# Sixteen Questions About a GAF-Domain Minibinder

The target is a GAF domain-containing protein, and the chain used here may be one domain of it. GAF domains are a widespread family, and many of them bind small molecules.

Target sequence: MTDKLTNLSNAASLLWHALHSLAAPSNAVNWAGFYVLDPLAPGQLILGPFQGKVACQTIRFGRGVCGAAAATAETQLVRDVDAFPGHIACDGDSKSEIVVPIVAQGGKVVAIIDIDCAVLDGFDEVDQQWLEKLAALLAEGCDW

The site is mostly helical. One face offers Leu14, Leu15, Ala18 and Leu19, another Trp130, Leu131, Leu134 and Leu137. Between them a loop carries Leu22, Ala23 and Ala24, with acidic Asp124 and Asp127 close by. The binder is a 64-residue minibinder that meets this site with its helices 2 and 3.

Starting binder sequence: QRKKSAKSKKEKAMSAVVPSMEAFIIAEEILLENDDDDDEEFKELVMEIVIETMKEYIKFLLNQ

Folding the sequences together gives this model.
């Protein structure tokens, strides 16, 4: 187990550079990072390490794409955020989004991976599969 | 030819002993010259590098 702040910071930087090394649509990613459980507020995530533009500071479980991933413990692959019921726009330039929950031992969502893209269909099932592998690695490797 | 070239680039990138982004840089530089028609194969390589790099970072931090 290693420090989660360090690991999430490294992962955010790696994801940012990896996605921007790819052709469109991945090079249109405008945010990549993490939200973590807010130690001061049950049922809430707080902004963790990230790359990109200013983002929402807090996310309530069940609200928006991020909140849906947290509440369901299931990946939210959203090809068009304007078609997602209850979407909360932290940045109006985002058109698509993928949110992958980080689920610790016992089934508890401890964090989410959140990546936004400025074009539609920014993410697909390949992204989902690899990000779920990353989420599993971080769940096991970090000091949650 | 293309299969062999992609495999050789993957092996080169994965053999880099780095606690940094160097594996991404090596993969990007090698693959850019090919004008790859199949972004899926390059995407798989890049994402695999992310996972393996994070494994190495975690291992490195444990040994400090």
């Amino acid at each position: 187990m290693t420090d989660k702040l360090t690991n999430l910071s490294n992962a955010a930087s790696l994801l940012w550079h990896a996605l921007h090394s790819l052709a469109a649509p991945s090079n249109a990613v405008n945010w990549a990072g993490f939200y973590v459980l807010d130690p001061l507020a049950p049922g809430q995530l707080i902004l963790g390490p990230f790359q990109g533009k200013v983002a929402c500071q807090t996310i309530r479980f069940g609200r928006g794409v991020c909140g849906a991933a947290a509440a369901t413990a299931e990946t939210q692959l959203v090809r068009d955020v304007d078609a997602f019921p209850g979407h909360i726009a932290c940045d109006g330039d985002s058109k698509s989004e993928i949110v992958v929950p980080i689920v610790a031992q016992g089934g508890k969502v401890v964090a989410i991976i959140d990546i936004d893209c400025a074009v539609l269909d920014g993410f697909d099932e390949v992204d989902q599969q690899w990000l779920e592998k990353l989420a599993a690695l971080l769940a096991e490797g970090c000091d949650w | 030819q293309r299969k062999k070239s992609a495999k050789s680039k993957k092996e080169k990138a994965m053999s880099a002993v780095v606690p940094s982004m160097e594996a991404f840089i090596i993969a990007e530089e090698i693959l850019l010259e090919n004008d790859d028609d199949d972004d899926e194969e390059f995407k798989e390589l890049v994402m695999e590098i992310v996972i393996e790099t994070m494994k190495e970072y975690i291992k490195f931090l444990l040994n400090q």

Every structure here, and every verdict on binding, is computed; nothing has been measured. Each mutant is compared with the parent, the best design so far.

1. Does Asp39→Tyr, on helix 3, give this binder better affinity for the target than the parent, here the starting design, has? Yes, better affinity is predicted. Asp39 has no steady contact with the target. Tyr39 lies against the target's Leu22, Ala23 and Pro25 and hydrogen-bonds to Ser26. A likely reason is that an aromatic ring with a hydroxyl suits a patch that is mostly nonpolar with a polar edge. Tyr39 is carried forward.

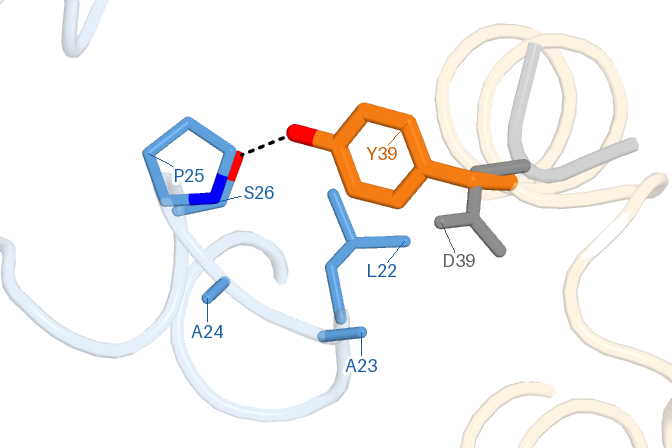
The substitution Asp39→Tyr beside target residues Leu22, Ala23, Pro25 and Ser26, with the old side chain gray, the new one orange and the target blue. Only one of the repeated predictions is pictured each time, with dashes for its possible hydrogen bonds; the text counts only contacts that most of the models share.

2. Is Lys43→Arg/Ile58→Gln/Leu62→Phe, all on helix 3, likely to strengthen binding? No, the prediction is probably neutral. Arg43 keeps the salt bridges that Lys43 makes with the target's Asp124 and Asp127. Gln58 adds a hydrogen bond to Asn7 and still touches Leu137, while Phe62 has only a faint hold on Met1 and Thr2, which Leu62 touches more firmly. Perhaps position 43 mainly needs a positive charge, which both residues supply. The parent stays.

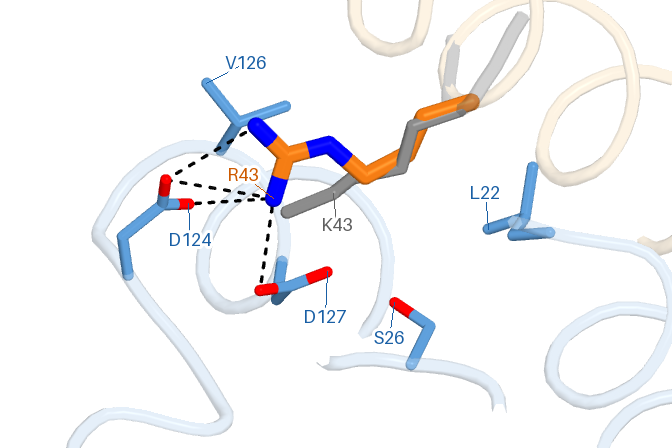
The substitution Lys43→Arg near target residues Leu22, Asp124, Val126 and Asp127.

3. Is binding better after Met21→Gln/Phe42→Tyr/Leu61→Ile, or not? Not better; it is predicted to be unchanged. On helix 2, Gln21 gives up Met21's contact with the target's Leu14, though neighboring Phe24 picks up His17. On helix 3, Tyr42 grazes Leu22 as lightly as Phe42 does, and Ile61 rests on Thr2 just as Leu61 does. The last two swaps keep size and character much alike, which may be why so little moves. The parent stays.

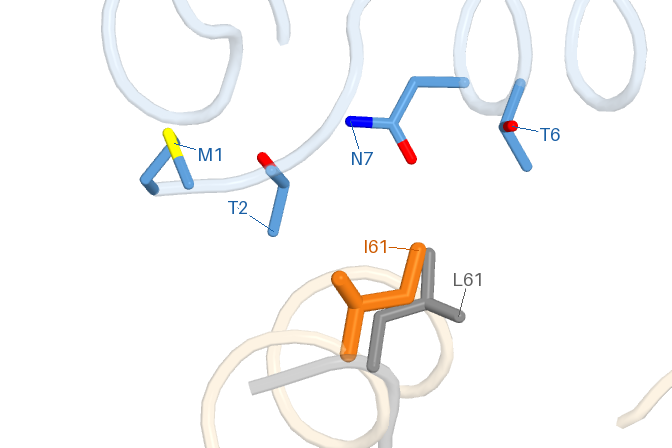
The substitution Leu61→Ile near target residues Met1, Thr2, Thr6 and Asn7.

4. Is this binder improved by Leu31→Gln/Glu44→Lys/Leu62→Lys? It appears so: the mutant is predicted to bind better. On helix 2, Gln31 touches Ser21 and Leu22 more lightly than Leu31 does. On helix 3, Lys44 stays against the target's Trp130 but loses Glu44's hydrogen bond to it, and Lys62 leaves Met1 and Thr2 for Gly141. The listed contacts hardly explain a gain; one possibility is that lysine at 44 is better placed than glutamate near a target region holding Asp124 and Asp127. The three substitutions are not separated, and all go forward.

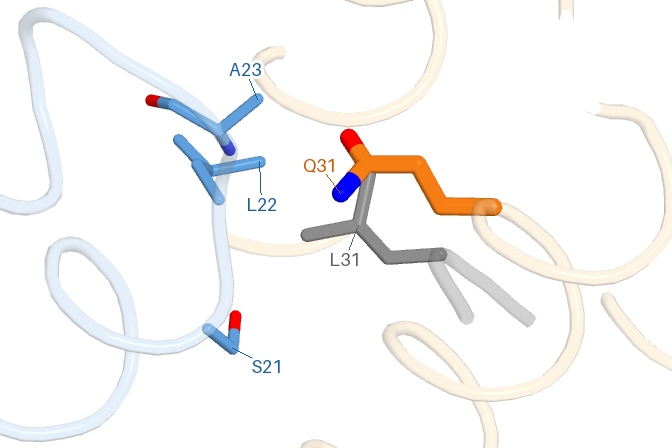
The substitution Leu31→Gln near target residues Ser21, Leu22 and Ala23.

5. Does Val46→Ala, on helix 3, give this binder better affinity for the target than the parent has? No, about equal affinity is predicted. Ala46 still touches the target's Ala18 and Leu22, as Val46 does. Elsewhere Val50 gains Leu134 and Tyr39 loses Leu22. The bulk removed at 46 probably contributes little. The parent stays.

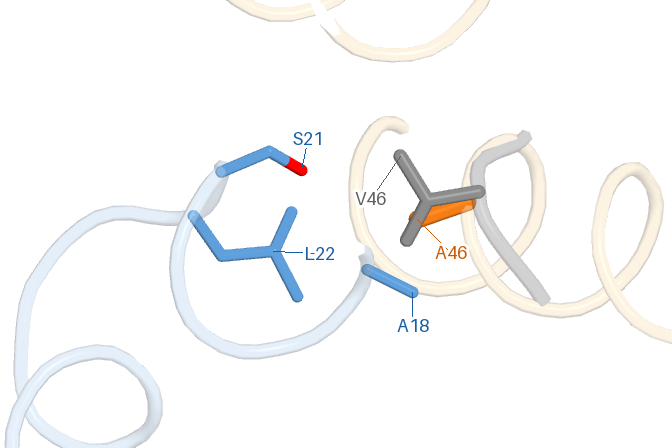
The substitution Val46→Ala near target residues Ala18, Ser21 and Leu22.

6. Is Glu48→Ile/Met54→Val/Lys55→Phe/Tyr57→Phe, all on helix 3, likely to strengthen binding? No, it is probably neutral by prediction. Ile48 stays on the target's Trp130, Phe55 on Leu137, and Phe57 on Asn10 and Leu14. Val54 reaches less than Met54: it loses Asn7, Asn10 and Leu14 but gains Leu137. Since Phe57 keeps Tyr57's contacts, the ring probably matters more there than the hydroxyl. The parent stays.

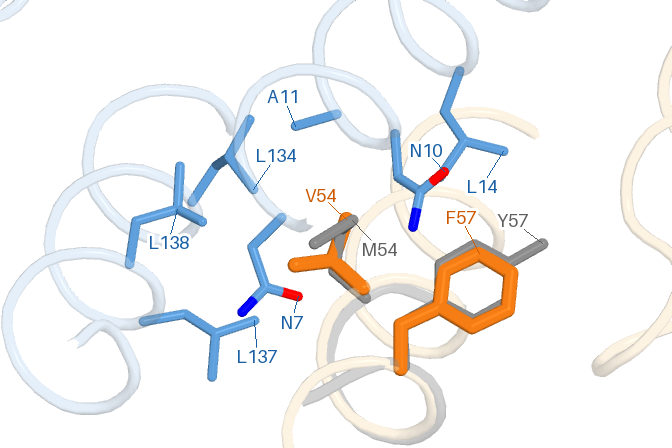
The substitutions Met54→Val and Tyr57→Phe near target residues Asn7, Asn10, Ala11, Leu14, Leu134 and Leu137.

7. Is binding better after Met47→Gln/Val50→Ile/Lys55→Arg/Leu61→Phe, all on helix 3, or not? Not. It is predicted to be far worse. Met47 touches the target's Leu15, Trp130 and Leu131; Gln47 keeps only Trp130. Ile50 trades Leu14 for Ala18 and Trp130, Arg55 holds Leu137, and Phe61 keeps Thr6 but loses Asp3. Tyr39 also slips off Leu22 and Pro25. Polar Gln47 in a nonpolar pocket is a plausible contributor, but the four substitutions are not separated. The parent stays.

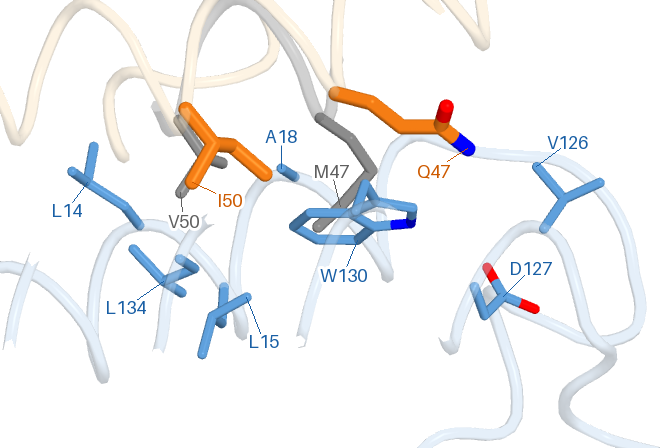
The substitutions Val50→Ile and Met47→Gln near target residues Leu14, Leu15, Ala18, Trp130 and Leu134.

8. Is this binder improved by Gln31→Met/Met47→Phe/Ile51→Phe/Thr53→Ala? It appears not; nothing changes in the prediction. Yet contacts grow: Met31, on helix 2, sits more firmly on the target's Leu22 and Ala23, while on helix 3 Phe47 adds Asp127 and Phe51 adds Leu137. Against that, Ala53 nearly loses Leu14, which Thr53 touches. That smaller side chain may offset part of the gain, though the contacts do not settle it. The parent stays.

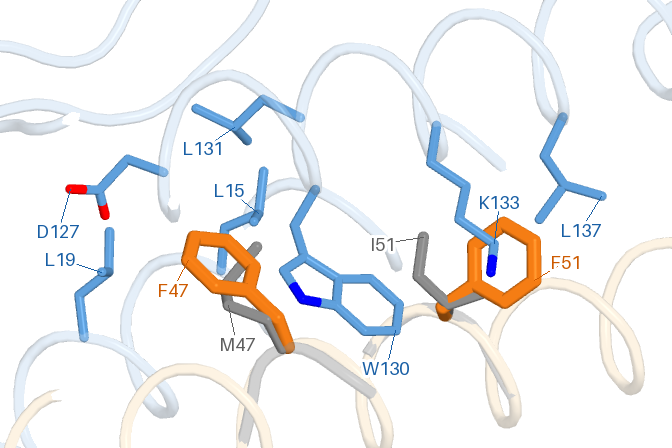
The substitutions Met47→Phe and Ile51→Phe near target residues Leu15, Asp127, Trp130, Leu131, Lys133 and Leu137.

9. Does Ile58→Val, on helix 3, give this binder better affinity for the target than the parent has? No, about equal affinity is predicted. Val58 keeps the contact with the target's Gly141 but loses Ile58's contact with Leu137. The side chain is only slightly smaller, so the loss is probably minor. The parent stays.

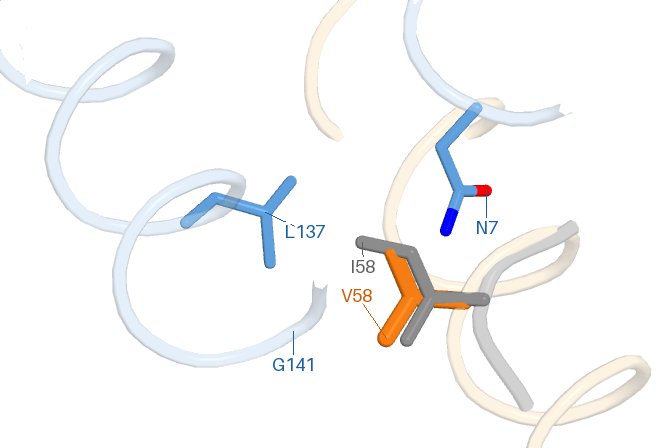
The substitution Ile58→Val near target residues Asn7, Leu137 and Gly141.

10. Is Phe24→Arg/Glu28→Ala/Leu61→Asp likely to strengthen binding? No, the prediction is that it weakens it. On helix 2, Phe24 lies on the target's Leu14, His17 and Ala18, and Glu28 on Ser21; Arg24 and Ala28 hold nothing steadily. On helix 3, Leu61 touches Asp3 and Thr6, while Asp61 only grazes Thr2. Swapping nonpolar side chains for charged ones at 24 and 61 probably costs contact, though the shares of the three are unknown. The parent stays.

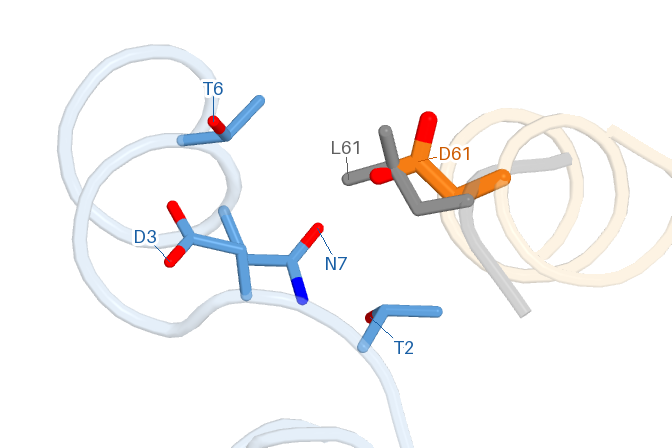
The substitution Leu61→Asp near target residues Thr2, Asp3, Thr6 and Asn7.

11. Is binding better after Lys55→Asp, on helix 3, or not? Not better; it is predicted to be unchanged, even though the charge is reversed. Asp55 touches the target's Leu137, as Lys55 does. Leu137 is uncharged, so the sign of the charge facing it may matter little. The parent stays.

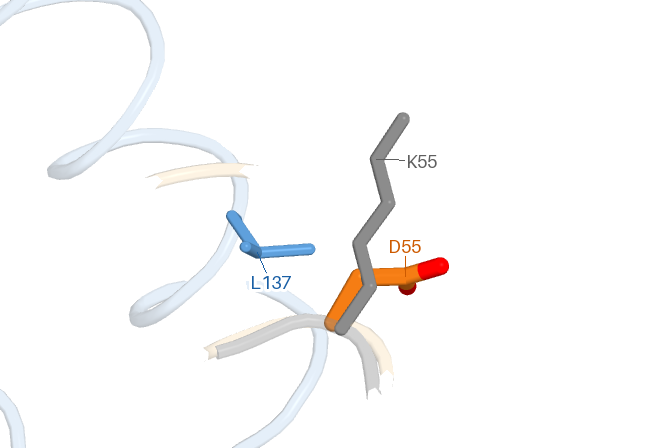
The substitution Lys55→Asp beside target residue Leu137.

12. Is this binder improved by Met21→Phe/Glu28→Asp/Glu40→Arg/Lys62→Glu? It appears not; the prediction shows no change. On helix 2, Phe21 keeps the target's His17, and the shorter Asp28 only brushes Ser21. On helix 3, Glu40 sits near Asp124, like charge facing like, whereas Arg40 forms salt bridges with Asp124 and Glu125. Glu62 moves from Gly141 to Thr2. Lost contacts elsewhere, such as Tyr39 with Leu22 and Met54 with Leu134, may cancel what Arg40 gains. The parent stays.

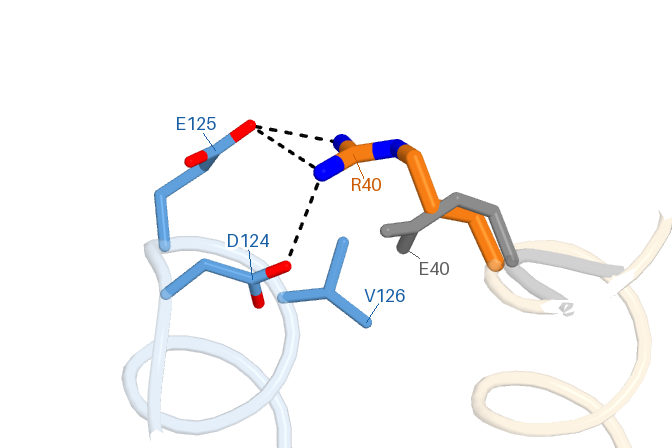
The substitution Glu40→Arg near target residues Asp124, Glu125 and Val126.

13. Does Ala27→Val/Met47→Phe/Glu48→Lys/Ile51→Phe give this binder better affinity for the target than the parent has? Yes, better affinity is predicted. On helix 2, Val27 begins to graze the target's Ser21 and Leu22. On helix 3, Phe47 adds Leu19 and Asp127, Phe51 adds Leu137, and Lys48 stays on Trp130. Larger aromatic side chains probably fill more of this nonpolar surface. The same pair of phenylalanines brings no gain in mutant 8, however, so the credit cannot be assigned. All four go forward.

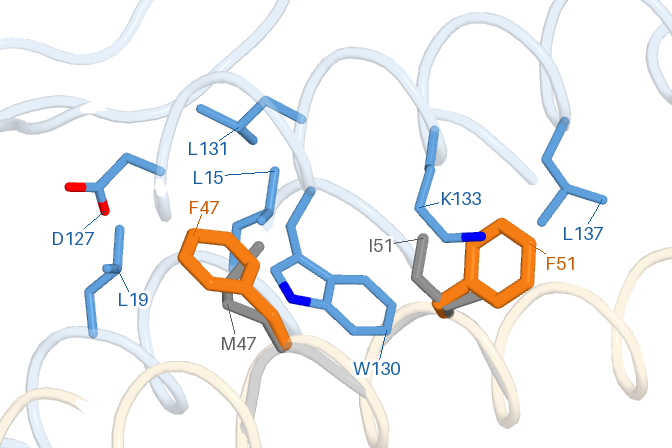
The substitutions Met47→Phe and Ile51→Phe near target residues Leu15, Leu19, Asp127, Trp130, Leu131, Lys133 and Leu137.

14. Is Tyr39→Arg/Glu40→Asp/Phe42→Ile/Lys62→Leu, all on helix 3, likely to strengthen binding? No, it probably weakens it, by prediction. Tyr39 holds the target's Leu22, Ala23, Pro25 and Ser26; Arg39 merely grazes Ala24. Asp40 still faces Asp124 with like charge, Ile42 still brushes Leu22, and Leu62 shifts from Gly141 to Met1 and Thr2. Losing the aromatic ring at 39 is the likeliest cost, though the mutant does not isolate it. The parent stays.

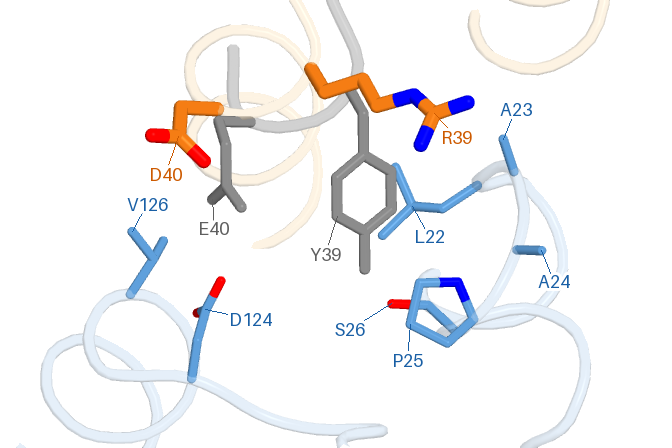
The substitutions Tyr39→Arg and Glu40→Asp near target residues Leu22, Ala23, Ala24, Pro25, Ser26 and Asp124.

15. Is binding better after Glu22→Lys/Lys55→Asp/Tyr57→Met, or not? Not. It is predicted to be worse. Position 22, on helix 2, has no steady contact before or after. On helix 3, Asp55 keeps the target's Leu137, while Met57 keeps Asn10 but loses Tyr57's contact with Leu14. Helix 2 also loses contacts at Met21, Phe24 and Glu28. Lys55→Asp is neutral alone, so the missing ring at 57 is a reasonable suspect, but not a proven one. The parent stays.

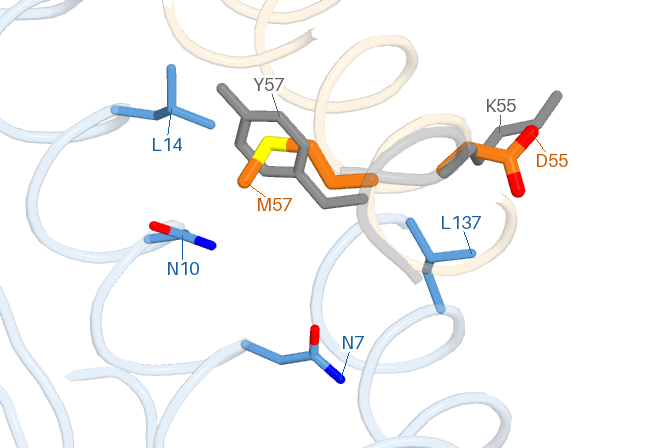
The substitutions Tyr57→Met and Lys55→Asp near target residues Asn7, Asn10, Leu14 and Leu137.

16. Is this binder improved by Gln31→Met/Leu32→Ala/Phe42→Leu? It appears so: better binding is predicted. On helix 2, the Gln31 side chain hydrogen-bonds to the backbone of the target's Ser21 and Ala23; Met31 gives that up and rests on Leu22 and Ala23. Position 32 has no steady contact either way, and on helix 3 Leu42 brushes Leu22 as Phe42 does. Nonpolar methionine may suit this nonpolar loop better, but the three changes are not separated. All are carried forward.

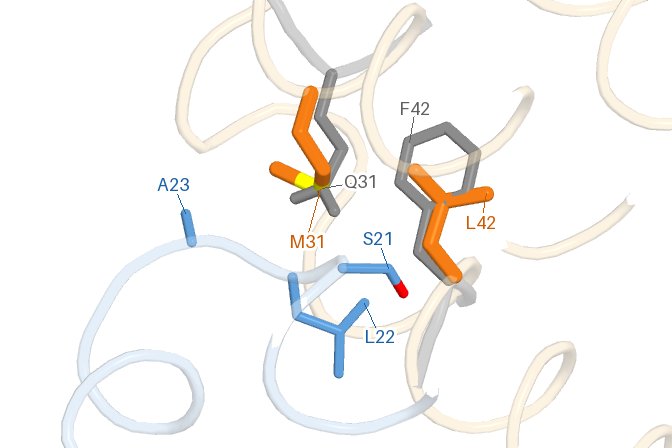
The substitutions Gln31→Met and Phe42→Leu near target residues Ser21, Leu22 and Ala23.

This last mutant is the best of the series, and its predicted binding is far better than the starting design's.

Final binder sequence: QRKKSAKSKKEKAMSAVVPSMEAFIIVEEIMAENDDDDYEELKKLVFKIVFETMKEYIKFLKNQ

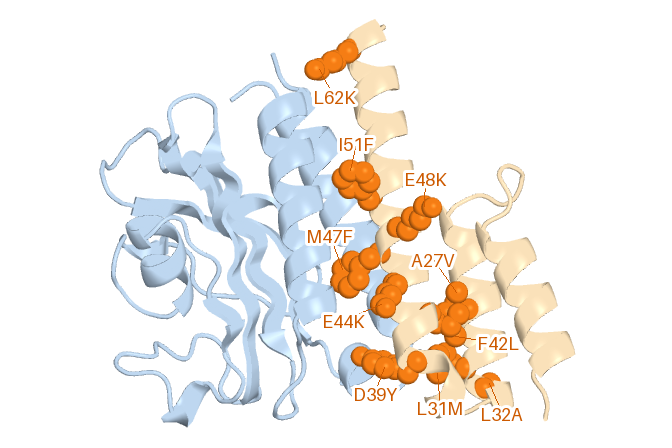
The whole final complex, with the target pale blue, the binder pale orange and the side chains that differ from the start shown as orange spheres.

What does this target want from a binder? The predictions favor a largely nonpolar helix 3, with support from helix 2. The clearest single lesson is position 39: tyrosine, reaching Leu22, Ala23, Pro25 and Ser26, beats aspartate on its own. At 47 and 51, facing Trp130 and its neighbors, large nonpolar side chains fit. Phenylalanine is in the final design at both, though its own share is unproven, and glutamine at 47 appears only in the mutant that fares far worse.

Phe24, on Leu14, His17 and Ala18, and Leu61, near Asp3 and Thr6, are best left nonpolar; charged replacements come with weaker predicted binding, though only in combination. Position 57 accepts tyrosine or phenylalanine, while methionine appears in a losing set. Position 43 wants a positive charge for Asp124 and Asp127, and lysine or arginine serves.

Some positions are forgiving. Valine or alanine works at 46, isoleucine or valine at 58, and lysine or aspartate at 55. The predictions advise against trading nonpolar contacts for charge or polarity, and against expecting every new salt bridge to pay: the one at position 40 comes with no net gain.